Substitutions in a nanobody against a Burkholderiaceae winged helix-turn-helix domain-containing protein

Target sequence: VLLARIDSLLRRAYSLNAETAVREFGPYRFDANLKQAYVGDQPVNLTMKEFELALLLFQNLDRPLSRAHIVDLIWKQAADIPSRTLDTHMSMLRAKLGLRPGSGYRLTPIYGYGYRPERDERQEEVKS

Starting nanobody, numbered sequentially along the chain: QVQLVESGGGSVQAGGSLRLSCAASGNTSSIVTMGWFRQAPGKEREGVAALNVIIETPYYADSVKGRFTVSLDNAKNTVYLQMNSLKPEDTALYYCAAAEPTRRRNPLAVSYYSYWGQGTQVTVSA

Computed backbone of the complex, before any changes:
């Protein structure tokens, strides 16, 4: 029992220090330990909420996410955030990460519901 | 395989302008950076300008800052180099280059790029 608890703590410590905390999605790379995003080879400065939101979106490609669900996951116990706060963050992420139609990835608003992060196939993949 | 085709080169008098184009085709979905290089006779190829094509961040050599502008037309997979206030020392063969993600840090370095065009001549007379 004690040895199993020690082993669990060591695995958590190892995981916190491992490069396996890096998440990659095409040209996008997210280092969860450093809270640093990269597009291609360029670091991109995201706020903490922007980083958390970006990672949530890339982990849910092609799945619709409701506004309430996104707000609950990202802003958790922050009561009464203005409804436009999510839309402002989505706009900032589009700009900072280059998420637009035809660029490989985009954030599609679903009126009255939320957002769907999408893999938007580029010309090369369509032609094959 | 990515193919790059430059166009827009030519002759102009000092103080004039030219716009170069670089059309990319083939397996372009993994390209994250496109760059412009130039090589004068007897000199090494040098970086002029580059663009991260995803977030559209430009990079410029000090010798061209304020005179040259790089831009992107995503719908056509085409990068442009607008060259204003041209000087005779800008005379060179201009090359387009493209790169997939690398761990290299300098988008104005030749070693950053894996794909190259054939070049287009720019000649600036006094």
């Amino acid at each position: 029992v004690l040895l199993a608890r020690i082993d669990s703590l060591l695995r958590r410590a190892y995981s916190l220090n491992a490069e396996t905390a890096v998440r990659e999605f095409g040209p996008y790379r997210f280092d969860a330990n450093l809270k640093q995003a990269y597009v291609g080879d360029q670091p991109v400065n995201l706020t903490m909420k922007e980083f958390e939101l970006a990672l949530l979106l890339f982990q849910n490609l092609d799945r619709p996410l409701s506004r309430a669900h996104i707000v609950d996951l990202i802003w958790k116990q922050a009561a009464d955030i203005p409804s436009r706060t999510l839309d402002t963050h989505m706009s900032m992420l589009r700009a900072k990460l280059g998420l637009r139609p035809g660029s490989g990835y985009r954030l599609t608003p679903i009126y009255g519901y939320g957002y769907r992060p999408e893999r938007d196939e580029r010309q090369e993949e369509v032609k094959s | 395989q990515v193919q790059l085709v430059e166009s827009g080169g030519g002759s102009v008098q000092a103080g004039g302008s030219l716009r170069l184009s670089c059309a990319a085709s083939g397996n372009t979905s993994s390209i994250v950076t496109m760059g412009w290089f130039r090589q004068a006779p007897g000199k090494e190829r040098e970086g002029v300008a580059a663009l991260n094509v995803i977030i559209e961040t430009p990079y410029y050599a000090d010798s061209v800052k304020g005179r040259f502008t790089v831009s992107l037309d995503n719908a056509k997979n085409t990068v442009y180099l607008q060259m204003n206030s041209l000087k005779p020392e800008d005379t060179a063969l201009y090359y387009c280059a493209a790169a997939e993600p690398t761990r290299r840090r300098n988008p104005l370095a030749v070693s950053y790029y894996s794909y190259w065009g054939q070049g287009t001549q720019v000649t600036v007379s006094a």

All structures and binding effects here come from computation, not measurement.

1. E56->G + Y112->W. In the starting nanobody, the first incumbent, CDR2's E56 forms a salt bridge with target R100, and CDR3's Y112 hydrogen-bonds to target D41. Predicted binding deteriorates, so the incumbent stays. The variant has no reliable placement. Glycine removes the charge and tryptophan the hydroxyl, so either loss could be responsible.

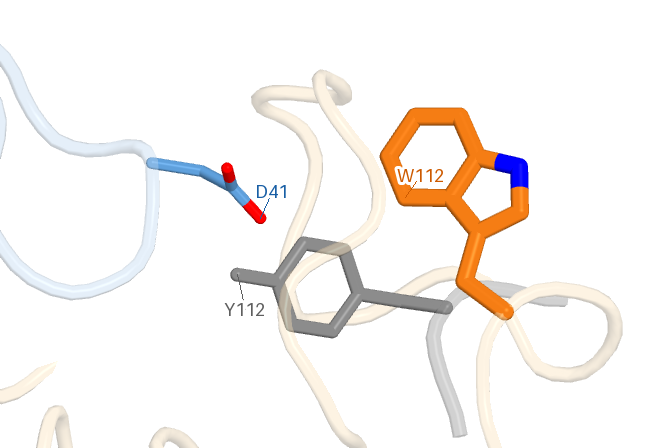
Y112->W beside target D41, with the old side chain gray, the new one orange and target residues blue. In every panel, a dashed line is a polar contact in that particular model; only those that persist from model to model count as bonds in the text.

2. I55->V + R103->P. I55 in CDR2 rests against target V39, Q42 and L97, while R103 in CDR3 grazes target D41. Computed affinity turns out far lower, and both substitutions are dropped. No dependable bound structure emerges. Valine may be too short for this largely hydrophobic patch, or proline may distort CDR3.

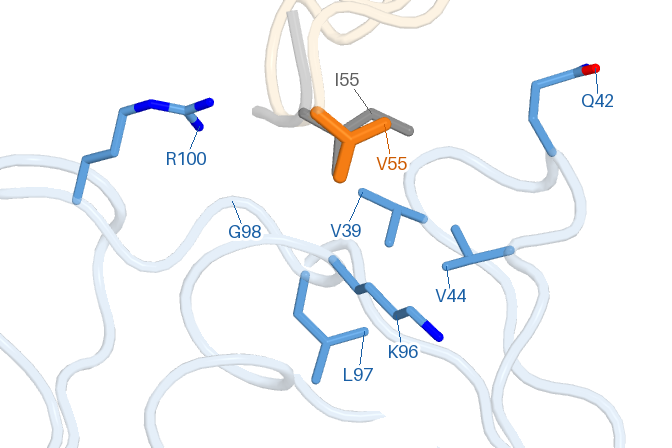
I55->V among target V39, Q42, V44 and L97.

3. S29->F + V32->L. In CDR1, S29 touches and hydrogen-bonds to target E124, and V32 lies against target G40. The binding outlook is likely strongly negative, so the incumbent stands. The new contacts are uncertain, but both side chains grow and could crowd a close approach. Phenylalanine also lacks serine's hydroxyl.

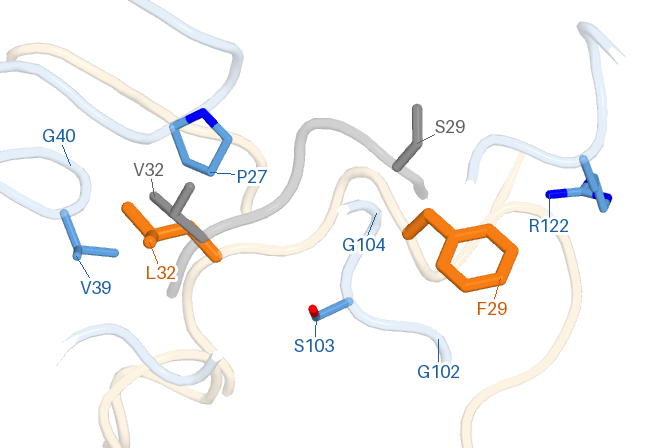
S29->F + V32->L near target P27, V39, G40 and R122.

4. I55->K + R103->Y. Binder I55 contacts target V39, Q42 and L97, and binder R103 brushes target D41. For this variant, modelled affinity declines sharply, and neither change is kept. It cannot be placed with confidence. Burying lysine's charge among hydrophobic side chains is a plausible cost, though the tyrosine may contribute.

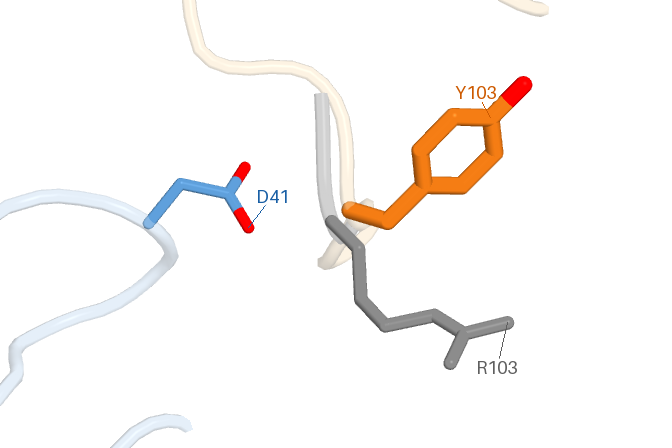
R103->Y near target D41, with the variant overlaid on the incumbent's pose.

5. E56->G + P107->R. Binder E56 pairs with target R100, while P107 in CDR3 has no lasting contact. The variant likely ranks below the incumbent and is set aside. Binder R107 hydrogen-bonds to the backbone of target G40 and D41, and binder N52 and T57 gain hydrogen bonds to target Q42. These apparently fail to repay the lost salt bridge and a lost hydrogen bond from binder T102 to target D41.

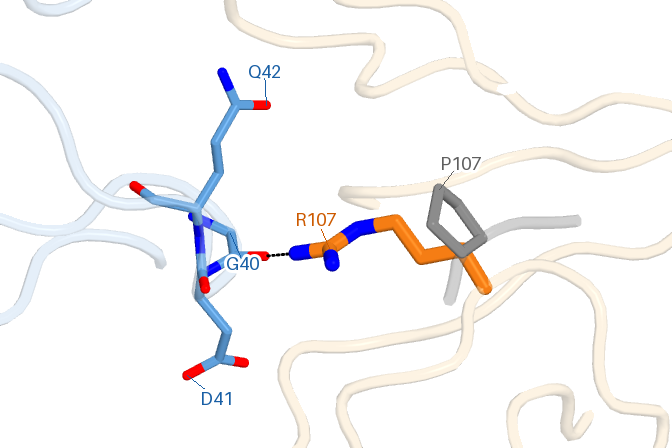
P107->R beside target G40, D41 and Q42.

6. S30->E + V53->E. S30 in CDR1 has no regular partner, and V53 in CDR2 makes a backbone hydrogen bond to target R100. The result is predicted to be a much looser binder than the incumbent, which remains. With no trustworthy pose, contacts cannot explain why, although carboxylates are generally costly to remove from water unless well paired.

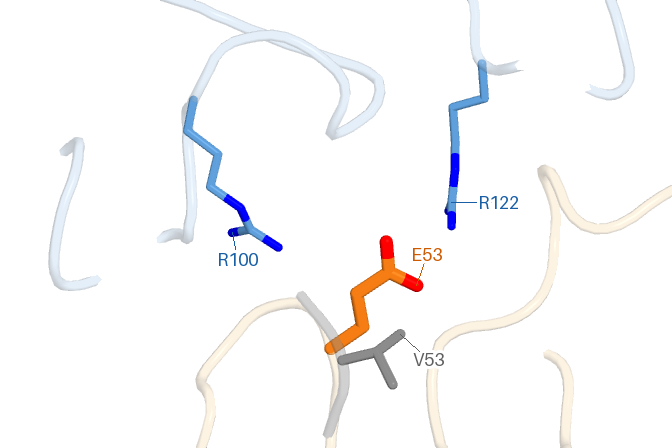
V53->E near target R100 and R122, superimposed on the incumbent's pose.

7. T33->V + P107->R. Neither T33 in CDR1 nor P107 in CDR3 consistently touches the target. Expected binding deteriorates greatly, and the pair is discarded. The bound arrangement is unresolved, so the cause is unclear. Losing threonine's hydroxyl or proline's rigidity might alter the loops' shapes.

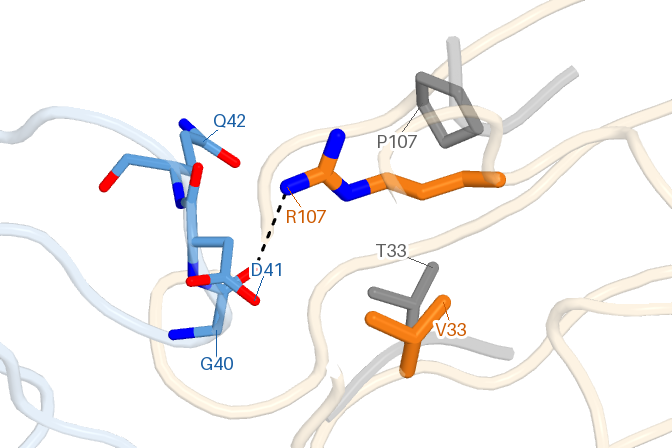
T33->V + P107->R with target G40, D41 and Q42.

8. I31->T + I55->L. I31 in CDR1 makes no persistent contact, while binder I55 sits against target V39, Q42 and L97. Predicted affinity turns out higher, making this the incumbent. Binder T31 still has no steady partner, but L55 keeps isoleucine's contacts and adds target V44. Leucine branches farther from the backbone, which may suit this patch, though the two substitutions are not separated.

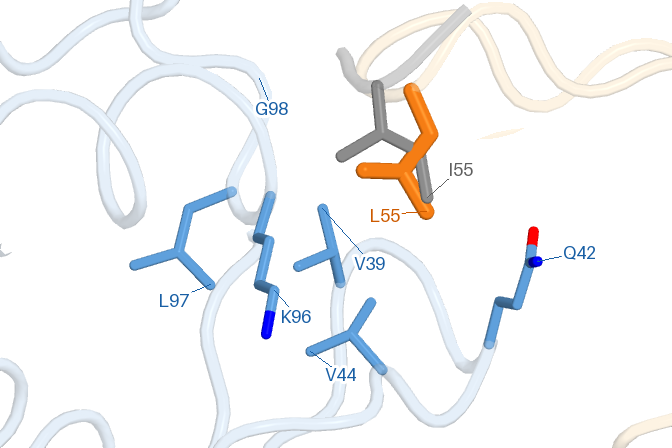
I55->L among target V39, Q42, V44 and L97.

9. E56->Q + T57->I. In CDR2, E56 makes the salt bridge to target R100, and T57 leans on target Q42. The binding outlook is likely negative, so neither is adopted. Binder I57 still meets target Q42 and binder V32 gains target V39, but neutral Q56 only skims target R100. Hydrogen bonds also vanish from binder T102 to target D41 and from binder Y112 to target G40. As in variants 1 and 5, losing the charge probably hurts.

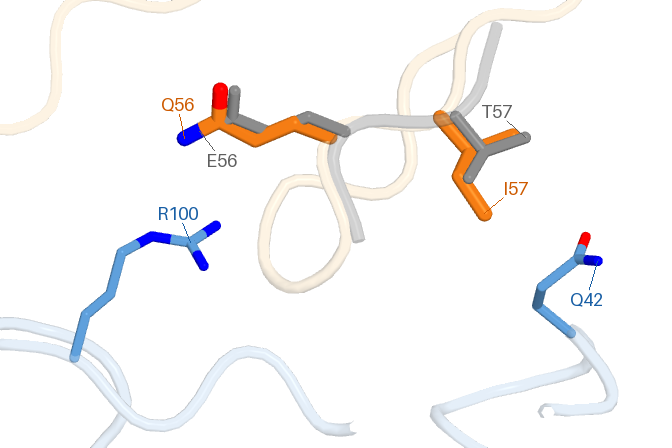
E56->Q + T57->I beside target Q42 and R100.

10. L55->F. Binder L55 nestles among target V39, Q42, V44 and L97. For this variant, computed affinity declines steeply, so leucine stays. No convincing pose is found, but this lone substitution shows that hydrophobicity is not enough: the rigid aromatic ring is probably too bulky for the site.

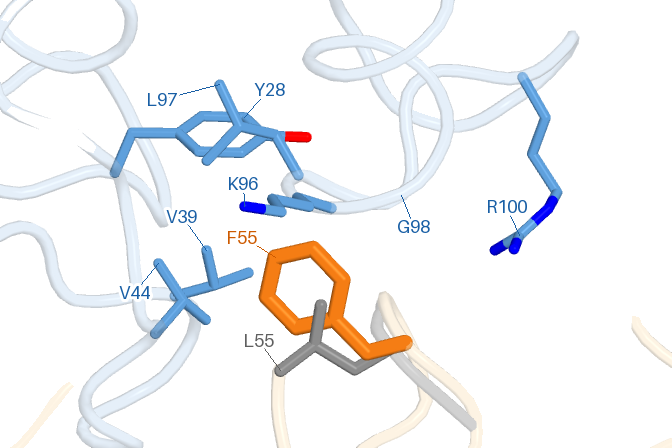
L55->F laid onto the incumbent's pose, near target Y28, V39, V44 and L97.

11. L55->I + R105->K. Binder L55 touches target V39, Q42, V44 and L97, and R105 in CDR3 rests on target P43. The variant likely ranks below the incumbent, which is retained. Binder I55 keeps only target V39 and L97, binder K105 just brushes target Q42, and binder Y112 loses its hydrogen bond to target D41. Poorer packing at either substituted position could account for this.

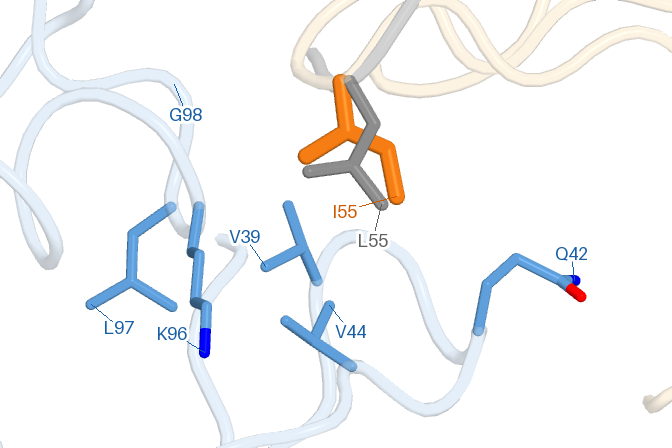
L55->I among target V39, Q42, V44 and L97.

12. T102->S. T102 in CDR3 hydrogen-bonds to target D41 through both backbone and side chain. The result is a tighter predicted binder and becomes the incumbent. Binder S102 keeps only the backbone bond, so its contacts do not explain the gain. Shedding the methyl group may let the loop settle more comfortably.

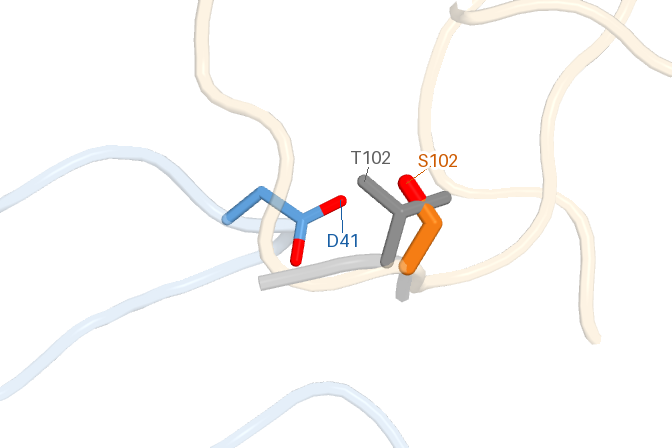
T102->S beside target D41.

13. S102->H. Binder S102 holds target D41 through a backbone hydrogen bond. Modelled binding deteriorates severely, so serine is kept. Histidine makes only glancing contact with target G40 and D41. Binder R103 also loses its backbone bond to target D41, and binder L55 loses target V44, suggesting that bulk here displaces CDR3 and disturbs CDR2 as well.

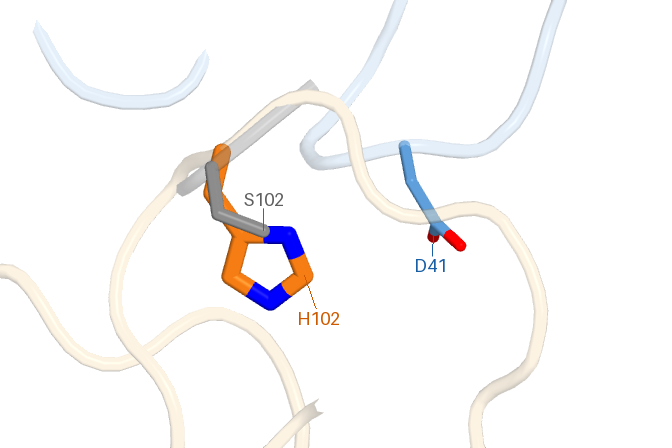
S102->H beside target D41.

14. T33->S + R105->L. Binder T33 grazes target G40. Binder R105 now lies against target Y38 and makes a backbone hydrogen bond to target Q42. Computed affinity turns out higher, and both substitutions enter the incumbent. Binder S33 has no stable contact and L105 retains just the backbone bond, so no added contact explains the gain. Leucine may be cheaper to desolvate than arginine, but either change could be responsible.

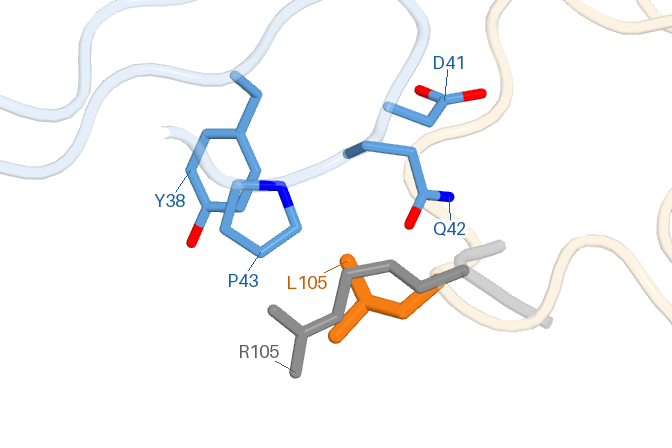
R105->L near target Y38, D41, Q42 and P43.

15. T31->I + L55->I. Binder T31 now makes a backbone hydrogen bond to target R122, and binder L55 contacts target V39, V44 and L97. The binding outlook is likely negative, leaving the incumbent in place. Binder I31 has no lasting contact, and I55 again misses target V44. This fits a preference for leucine, as in variants 8 and 11, though each comparison includes another substitution.

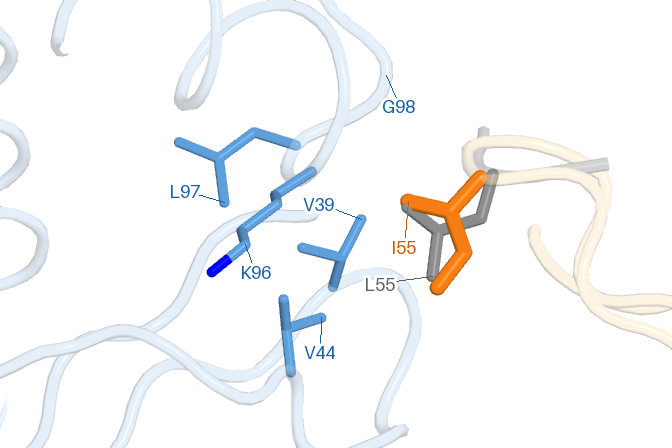
L55->I among target V39, V44 and L97.

16. P101->Y + Y112->N. In CDR3, P101 lightly touches target G26 and D41, while Y112 lies against target D41 and hydrogen-bonds to it and to the target G40 backbone. Predicted affinity declines heavily, and the pair is dropped. Binder Y101 meets target P27, G40 and D41, but N112 disengages. Backbone bonds to target D41 move from binder S102 and R103 to R104 and L105, and the latter releases target Q42. CDR3 seems to slip out of register, through added bulk, a lost anchor or both.

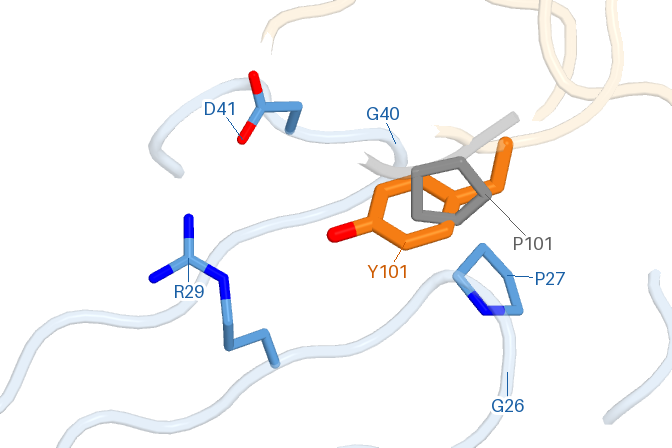
P101->Y near target G26, P27, R29, G40 and D41.

The best design is variant 14, carrying I31->T + T33->S + I55->L + T102->S + R105->L. It is predicted to bind far better than the start, with moderate confidence in the modelled interface.

Final sequence: QVQLVESGGGSVQAGGSLRLSCAASGNTSSTVSMGWFRQAPGKEREGVAALNVILETPYYADSVKGRFTVSLDNAKNTVYLQMNSLKPEDTALYYCAAAEPSRRLNPLAVSYYSYWGQGTQVTVSA

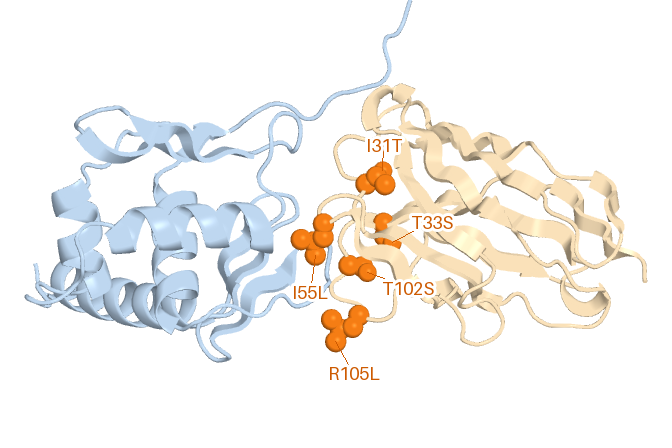
The final complex, with the target pale blue, the binder pale orange and side chains that differ from the start as orange spheres.

The predictions favor a CDR2 that combines aliphatic packing with a charge pair. Binder I54 covers target P27 and V39, L55 fits against target V39, V44 and L97, and acidic E56 pairs with target R100.

In CDR3, they favor a small residue at 102, with serine ahead of threonine and histidine far behind. The backbones of binder S102 and R103 hold target D41, and that of L105 holds target Q42. Binder Y112 hydrogen-bonds to target G40 and D41, while R103 forms a salt bridge with target E24, despite the like charge of nearby target R29. CDR1 adds V32 against target P27 and G40, plus backbone bonds from S29 and T31 to target R122.

The predictions argue most clearly against bulky rings at binder positions 55 and 102. Paired substitutions also suggest avoiding a shorter or charged residue at 55, a neutral one at 56, and replacement of Y112.